User: The target is a putative RNA methyltransferase from Holdemanella, and the binder is a small designed protein.

Target sequence: MLICPVCKKKLIKENKTFRCENNHSFDCAKQGYVNLSRKQTKNHGDNALMVKARTDFLEKDYYDFMRQYVKRKANGSIYLDAGCGQGYYTKEIGTNFEHSYGIDLSKEAILHASKQDKHTQYIVGSLFDMPFLDESIDCVTSIFVPLGQD

Starting binder: MKLIVLNQVVENGKIYLKLNVDGEEVKFEQDVVVDKENDTVTLTLKYGDEVKTQTIPEKILKYIGKDGVQLVQ

Predicted complex (target, then binder):
Amino acid sequence: MLICPVCKKKLIKENKTFRCENNHSFDCAKQGYVNLSRKQTKNHGDNALMVKARTDFLEKDYYDFMRQYVKRKANGSIYLDAGCGQGYYTKEIGTNFEHSYGIDLSKEAILHASKQDKHTQYIVGSLFDMPFLDESIDCVTSIFVPLGQD
Amino acid sequence: MKLIVLNQVVENGKIYLKLNVDGEEVKFEQDVVVDKENDTVTLTLKYGDEVKTQTIPEKILKYIGKDGVQLVQ
Repeated sequence: MLICPVCKKKLIKENKTFRCENNHSFDCAKQGYVNLSRKQTKNHGDNALMVKARTDFLEKDYYDFMRQYVKRKANGSIYLDAGCGQGYYTKEIGTNFEHSYGIDLSKEAILHASKQDKHTQYIVGSLFDMPFLDESIDCVTSIFVPLGQD
Repeated sequence: MKLIVLNQVVENGKIYLKLNVDGEEVKFEQDVVVDKENDTVTLTLKYGDEVKTQTIPEKILKYIGKDGVQLVQ
């Protein structure tokens, strides 16, 4: 499902490292996420203060019945939450799928999500250059994310 | 591939959270009420018989606007 952001060849996971056939490698963090962004900057998306405030709000479950509604509509084998933030929706919806992925630009959000959800492979990356093999995803959610081109 | 999109929209002066599941739309109604005396905001989300209400400090809005919470004048 994942492709190399450098050469676009398929990534194979070996232990805690993703590697392509051209020997580009991407190590998973201790928390399990992998950074597949083309730029290695760390100041994109939500910062730590924003992630904490959003988490505190979401964990009061104001949106939980909506999250459950989405979960009942989400089915298939392979799931992607595009713009997943800190994983509030991803961790719940992803339990319906054998393979679950979440992608967001914010390292701080992805870090939080990875600590809370070990079923999902979280990815730091851009929605405008997503590191997924074409036609490999069965169900995609975009929750409170500005619409972009497919 | 199934595509599910959820966004905040404003229609006829009212806030909705609009869910699109492969072209089929579902709307959740959202009210946002400011209490200037207590510096709080009360959020109410409705769908059918489901109603959820939460009061938060107004100062938090700058951090959670991405979560479909916008003020309507």

Everything here is computed, not measured: the structures are modelled, and each verdict on binding reflects how a structure prediction model rates that variant's interface. I compare each mutant with the best design so far, the incumbent, which for now is the starting binder. First, K2Y/L17I/I64L. In the binder's first strand, K2 hydrogen-bonds through its side chain to the backbone of target K73 and rests on target C139. L17, in strand 2, touches target Y63, M66 and F144, and I64, in the helix, touches target R54 and F57. Is the binder predicted to bind better or worse after these changes?

Advisor: Worse, by the prediction, so the incumbent stays. Y2 keeps its backbone pairing with target D138 and V140 but loses the bond to K73. I17 no longer reaches target Y63, while L64 touches what I64 did. The lost lysine bond may contribute, but three changes came together and none can be singled out.

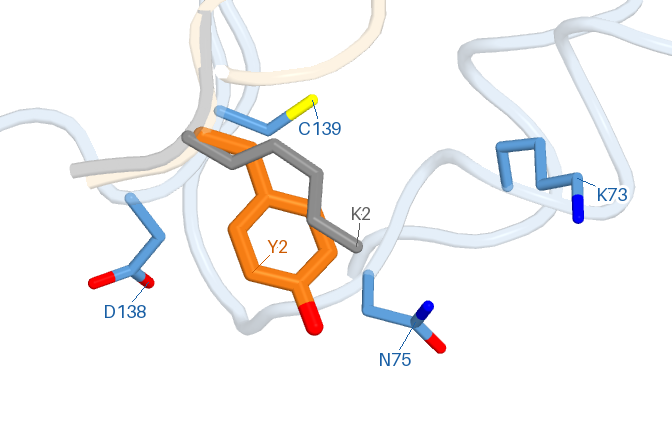
K2Y, with the old side chain in gray, the new one in orange, and target K73, N75, D138 and C139 in blue. Only one of the repeated predictions is pictured each time, with dashes for its possible hydrogen bonds; the description keeps to bonds found in a majority of the models.

User: Next, L6F/E50G/K52N on the same incumbent. L6, in strand 1, sits against target M66, I143 and F144. E50 and K52, in strand 5, both lie on target F65, and K52 also covers target Y62. Is this version predicted to be a better binder than the incumbent?

Advisor: No, it's predicted to be a poorer one, and it is dropped. F6 keeps all of L6's contacts. G50 has no side chain to offer and makes no lasting contact; N52 hydrogen-bonds to the backbone of Y62 but leaves F65. Thinner cover over F65 is a plausible cause, though the bundle doesn't prove it.

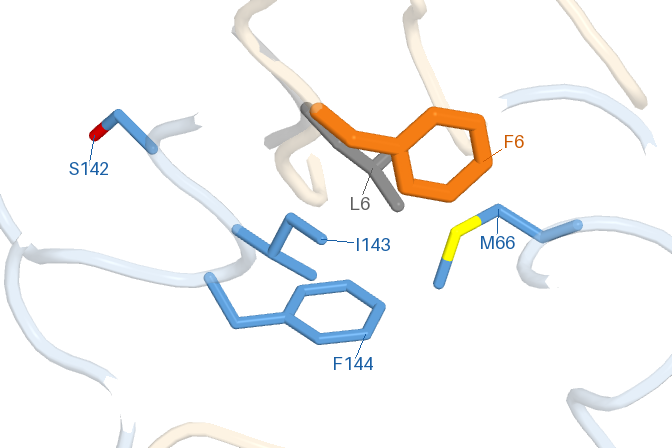
L6F beside target M66, S142, I143 and F144.

User: Does K2W/L45H/Y63D push the predicted affinity up or down? K2 has the contacts described before. L45, in strand 4, lies among target Y62, Y63 and F65, and its backbone hydrogen-bonds to Y62. The binder's Y63, in the helix, covers target L49, M50 and A53.

Advisor: Down, according to the model; the incumbent holds. W2 loses the side-chain bond to K73, H45 loses both contacts with Y62, and D63 only grazes A53. A small, charged aspartate is probably a poor stand-in for an aromatic ring on that greasy patch, although the other two changes may matter as well.

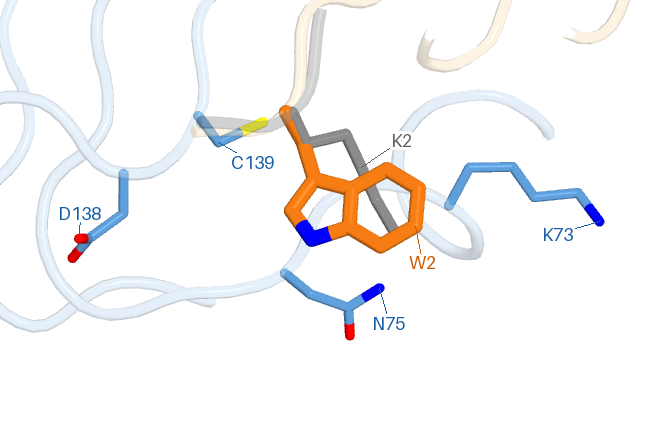
K2W beside target K73, N75, D138 and C139.

User: Now L3F/L43Y/Y47F. L3 lies on target V140 from strand 1. In strand 4, L43 meets target F57 and Y62, and Y47 meets target F65 and Y69. Is the prediction better or worse?

Advisor: Far worse, as predicted, so nothing carries forward. Yet F3, Y43 and F47 all touch the same target residues as before. The visible losses are at unchanged neighbors: L19 leaves target V70, V26 leaves Y69 and F28 leaves F65. Those contacts don't explain so large a drop, nor say which change is behind it.

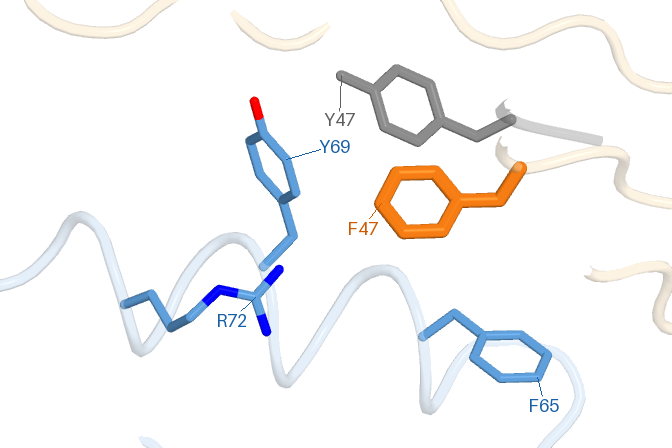
Y47F beside target F65, Y69 and R72.

User: Is the I4H/T44L/Q54V mutant predicted to be better than the incumbent? I4, in strand 1, rests against target V70, K73, A74 and T141. T44 just brushes target Y62, and Q54, in strand 5, rests on target K60 and Y62.

Advisor: No, it's predicted to be much poorer, and the incumbent remains. H4 gains a side-chain bond to the backbone of K73 but gives up V70, and K2 loses its own bond to K73. L44 makes a backbone bond to Y62, and V54 matches Q54's contacts. My inference is that polar histidine suits this greasy spot less well than isoleucine, but the effect isn't isolated.

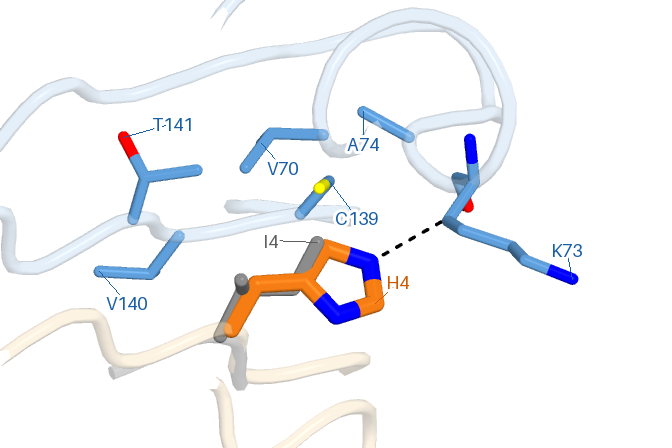
I4H beside target V70, K73, A74, C139, V140 and T141.

User: I'd like your opinion on V26L/L45K/E50R: predicted affinity up or down? V26, in strand 3, touches target Y69. L45 and E50 are as described earlier.

Advisor: Down, and by a lot in the prediction; the mutant is set aside. L26 still touches Y69. K45 stays near Y62 and F65 but loses Y63 and the backbone bond to Y62, while R50 finds no steady partner. Putting a charged lysine in place of a greasy leucine among aromatics is a likely cost, though again not a separate one.

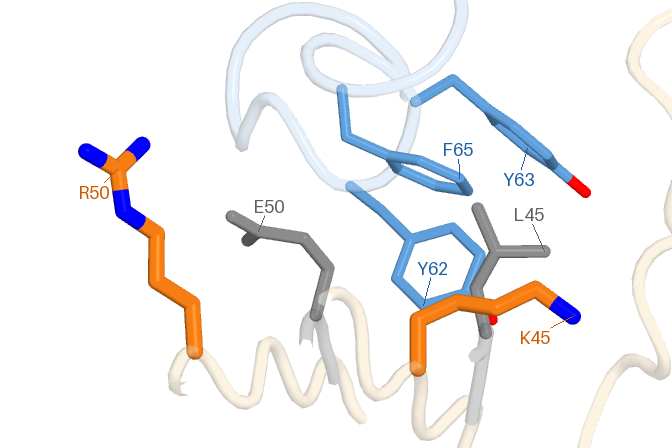
L45K and E50R beside target Y62, Y63 and F65.

User: What about L17Y/L43P/L45P? All three leucines face the target's aromatics: L17 against target Y63, M66 and F144, L43 against F57 and Y62, and L45 against Y62, Y63 and F65. Does the model say better or worse?

Advisor: Far worse, by the model's estimate, and the incumbent is kept. The model can't settle on a placement for this mutant, so there are no new contacts to trust. Proline generally disrupts strands, and two of them in strand 4 could well be the trouble.

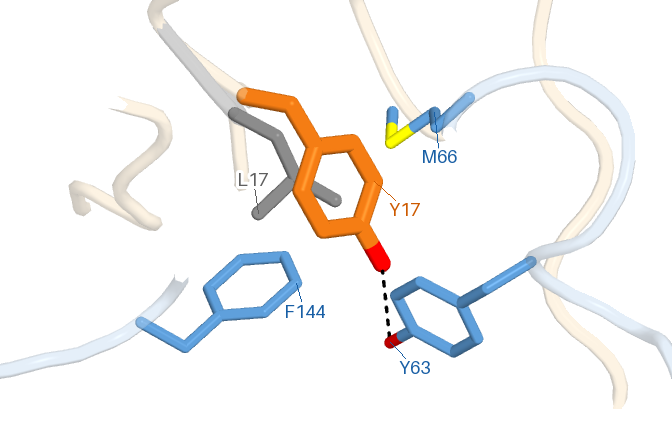
L17Y beside target Y63, M66 and F144.

User: Is L43I/Y47H/Q54Y a predicted improvement on the incumbent? The old residues are L43 on target F57 and Y62, Y47 on F65 and Y69, and Q54 on K60 and Y62.

Advisor: No, the prediction is a much poorer binder, so the incumbent stands. I43 loses its steady contacts, H47 only skims F65 and Y69, and Y54 swaps K60 for F57. L45 also loses its packing on Y62. Weaker cover from strand 4 fits the result, without showing which change matters most.

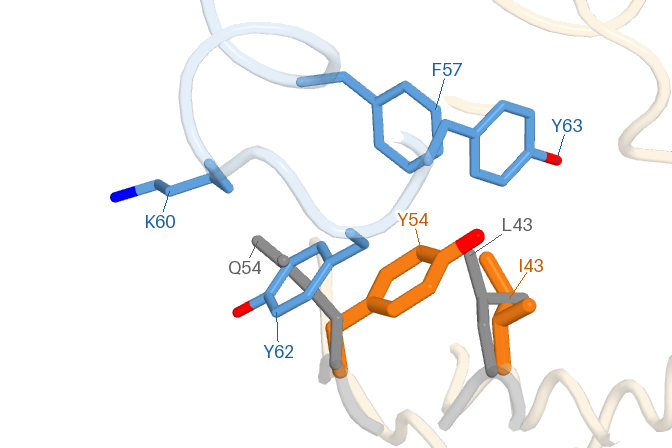
Q54Y and L43I beside target F57, K60, Y62 and Y63.

User: Next, I4H/D67W/G68R. I4 has the greasy contacts already described. D67, in the loop after the helix, forms a salt bridge with target R54, touches L58, and bonds through its backbone to target Y63. G68 hardly meets target Y63 and F144. Does the predicted affinity go up or down?

Advisor: Down sharply, the model predicts, and the mutant is discarded. No reliable placement emerges, so its contacts can't be read. Replacing D67 with tryptophan removes the negative charge that pairs with R54, which may hurt, but I4H and G68R are equally open suspects.

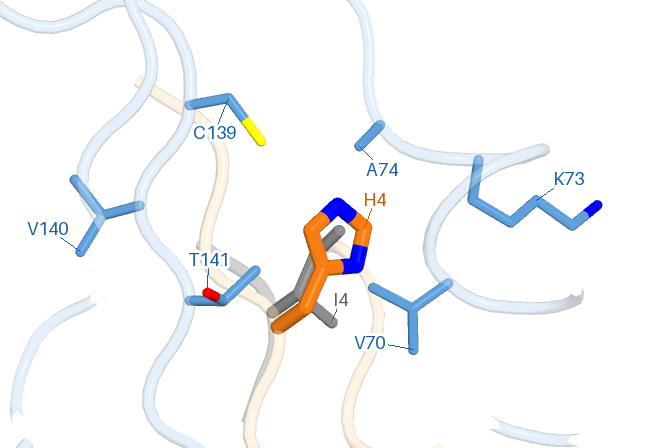
I4H beside target V70, K73, A74, C139, V140 and T141.

User: Is the binder expected to do better or worse after F28L/Q30I/K52M? F28, in strand 3, lies against target F65, M66 and Y69. Q30 hydrogen-bonds to target Y62, and K52 covers Y62 and F65.

Advisor: Much worse, if the prediction holds; the incumbent is unchanged. Once more the model finds no dependable pose. Isoleucine can't make Q30's side-chain hydrogen bond, and leucine lacks F28's ring, so either could contribute.

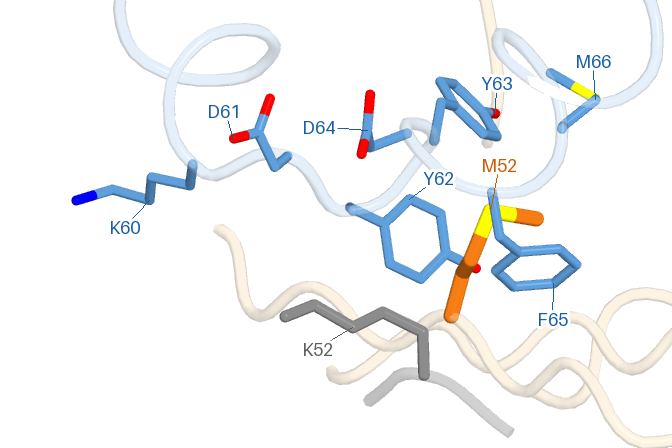
K52M, with the variant laid onto the earlier design's pose, beside target K60, D61, Y62, Y63, D64, F65 and M66.

User: Is L3R/E50K/I64V predicted to be a better binder than the incumbent? L3 sits on target V140, E50 on F65, and I64 on R54 and F57.

Advisor: Neither better nor worse: the two are predicted to be on par, so the incumbent stays. R3 has only light contact with V140 and D150, while K50 and V64 touch what their predecessors did. Largely preserved contacts fit a flat result, and suggest that these positions have some slack.

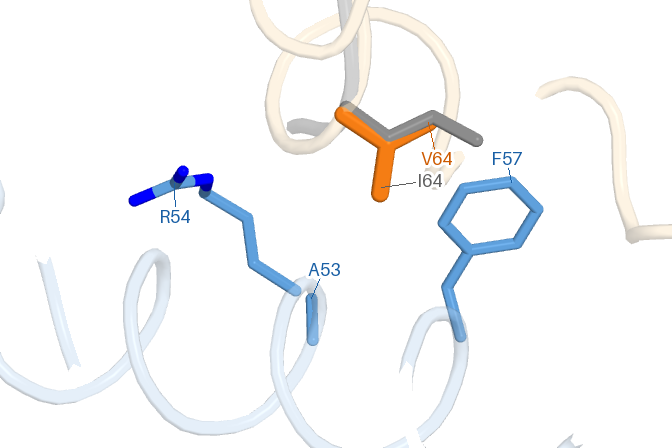
I64V beside target A53, R54 and F57.

User: And F28M/Q54W/D67V? F28 covers target F65, M66 and Y69, Q54 rests on K60 and Y62, and D67 pairs with R54. Is the predicted affinity up or down?

Advisor: Down, by a wide margin in the prediction, and it isn't adopted. M28 keeps only M66, and W54 trades K60 for Y63. V67 keeps the backbone bond to Y63 and gains F57, but it has no charge to pair with R54. Losing the phenylalanine ring and losing the salt bridge are both reasonable explanations.

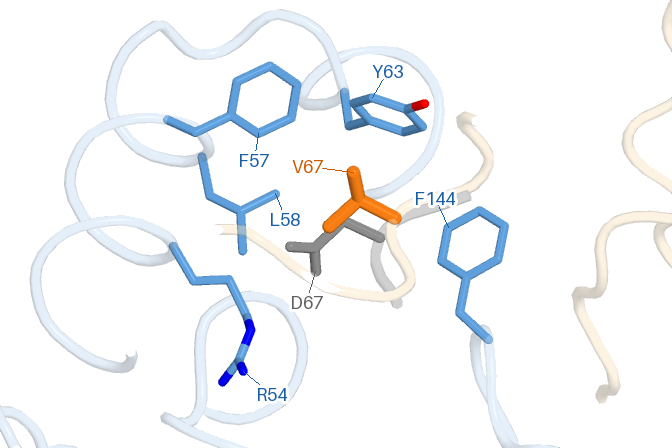
D67V beside target R54, F57, L58, Y63 and F144.

User: Then L3P/Y47G/D67E, which keeps a negative charge at 67. L3 touches target V140, Y47 touches F65 and Y69, and D67 has the salt bridge, L58 contact and backbone bond described earlier. Is it predicted to be better or worse?

Advisor: Worse, in the model's view, so the incumbent survives. E67 does keep the salt bridge with R54, but it loses L58 and the backbone bond to Y63. P3 and G47 make only faint contact with V140 and F65. Glycine has no side chain to cover the aromatic patch, which probably hurts, though it didn't act alone.

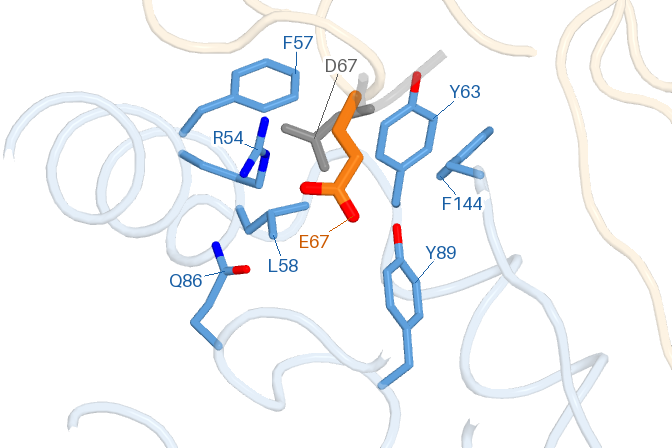
D67E beside target R54, F57, L58, Y63, Q86, Y89 and F144.

User: Is Q8V/Y47F/K66R predicted to be better than the incumbent? Q8, at the end of strand 1, just reaches target F144. Y47 lies on F65 and Y69. K66, in the loop after the helix, forms a salt bridge with target D46 but sits close to R54, a like charge.

Advisor: Yes, it's predicted to be the better binder, and it becomes the new incumbent. V8 now rests firmly on F144, F47 keeps both aromatic contacts, and R66 pairs with D104 as well as D46, still near R54. Greasy contact at 8 and the added charge pairing are likely helps. Y47F also appeared in a losing mutant, so it's no guarantee by itself.

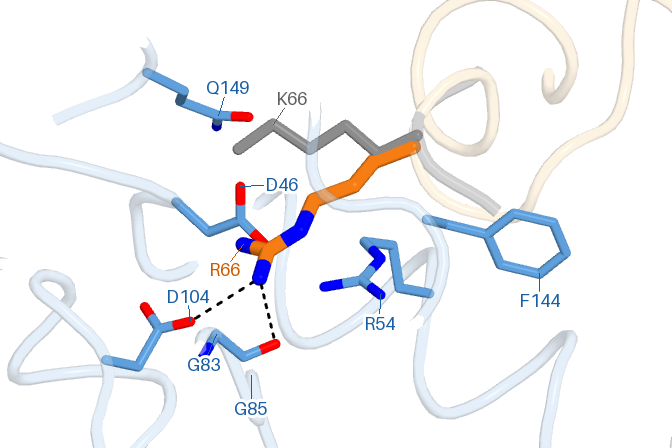
K66R beside target D46, R54, G83, G85, D104, F144 and Q149.

User: On this new incumbent, does I4R/V5A/L6Y push the predicted affinity up or down? I4 now lies on target K73, A74 and T141. V5 scarcely meets S142, and L6 lies against M66, I143 and F144.

Advisor: Down, and heavily, in the prediction; the incumbent keeps its place. R4 leaves those contacts for a salt bridge with target D150, Y6 only brushes F144, and A5 takes over backbone pairing with S142 and F144. The greasy contacts of I4 and L6 are largely gone, which probably outweighs one new salt bridge.

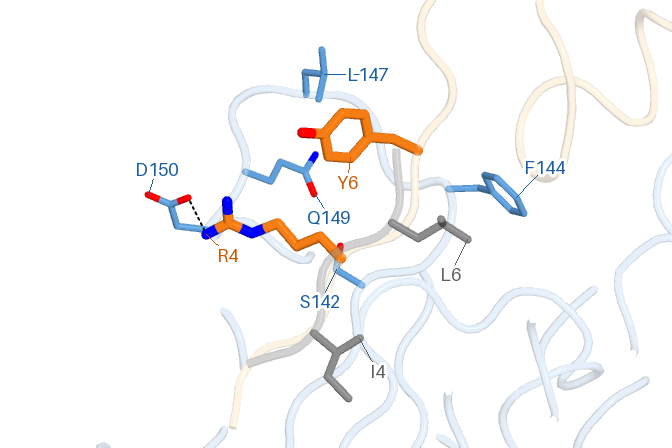
I4R and L6Y, with the old binder laid onto the new pose, beside target S142, F144, L147, Q149 and D150.

User: Now L3S/K18A/Q54L. L3 rests on target V140, K18 has no steady target contact, and Q54 lies on K60 and Y62. Does the model say better or worse?

Advisor: Better, the model predicts, and this mutant replaces the incumbent. L54 keeps K60 and Y62 and adds F57, and nearby I56 gains K60. S3 hardly meets V140, A18 still touches nothing steadily, and I64 loses R54. The wider greasy contact at 54 is the likeliest help, but the three changes weren't separated.

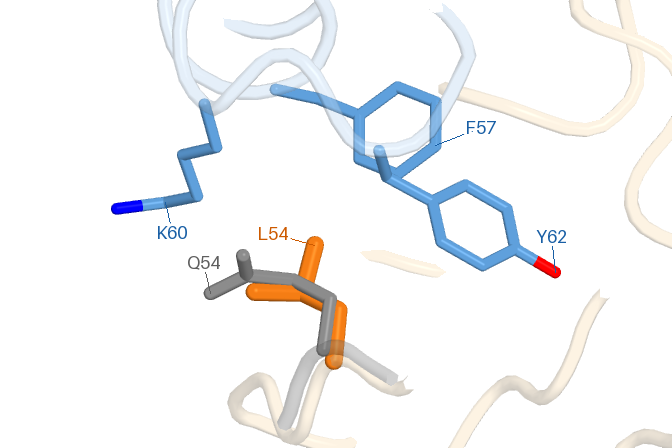
Q54L beside target F57, K60 and Y62.

User: Which design is predicted to be best overall, and what does this target want from a binder?

Advisor: The last mutant is the overall best, predicted to bind far better than the starting design. It carries L3S, Q8V, K18A, Y47F, Q54L and K66R.

Final binder: MKSIVLNVVVENGKIYLALNVDGEEVKFEQDVVVDKENDTVTLTLKFGDEVKTLTIPEKILKYIGRDGVQLVQ

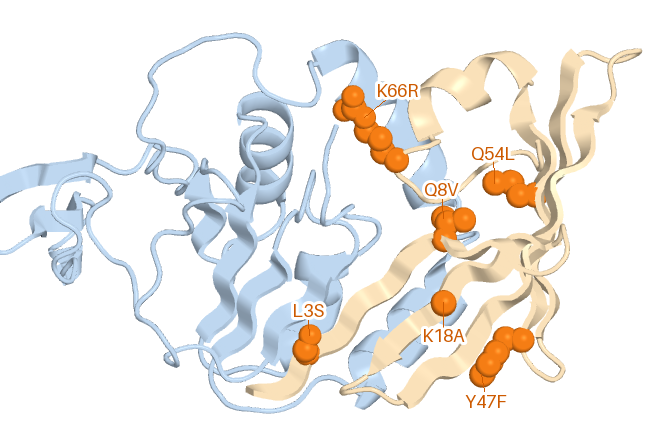
The whole final complex, with the target in pale blue, the binder in pale orange, and the side chains that differ from the start as orange spheres.

The predictions favor a first strand that pairs with the target's 138–144 stretch and keeps greasy side chains at I4 and L6. Histidine or arginine at 4, and phenylalanine or tyrosine at 6, appear only in losing mutants. K2 looks worth keeping for its bond to the backbone of K73, and valine at 8 suits F144.

Across the target's aromatic patch, F57, Y62, Y63, F65 and Y69, they favor L17, F28, L43 and L45 as they are, with an aromatic at 47: tyrosine or phenylalanine, not histidine or glycine. Position 54 is choosier than "make it greasy" suggests, since leucine appears in a winner while valine, tyrosine and tryptophan appear in losers.

At the edge, they favor the binder's Y63 over target L49, M50 and A53, a positive charge at 66 facing D46, and aspartate at 67 facing R54; even glutamate there came with a loss. Position 3 tolerates some change, as arginine held level and serine was in a winner, though phenylalanine and proline came with losses. At 64, valine held level, while leucine was in a loser.

What to avoid is polar or charged residues in the greasy core, and proline in strand 4. These changes were tried in bundles, so each lesson is a lean, not a proof.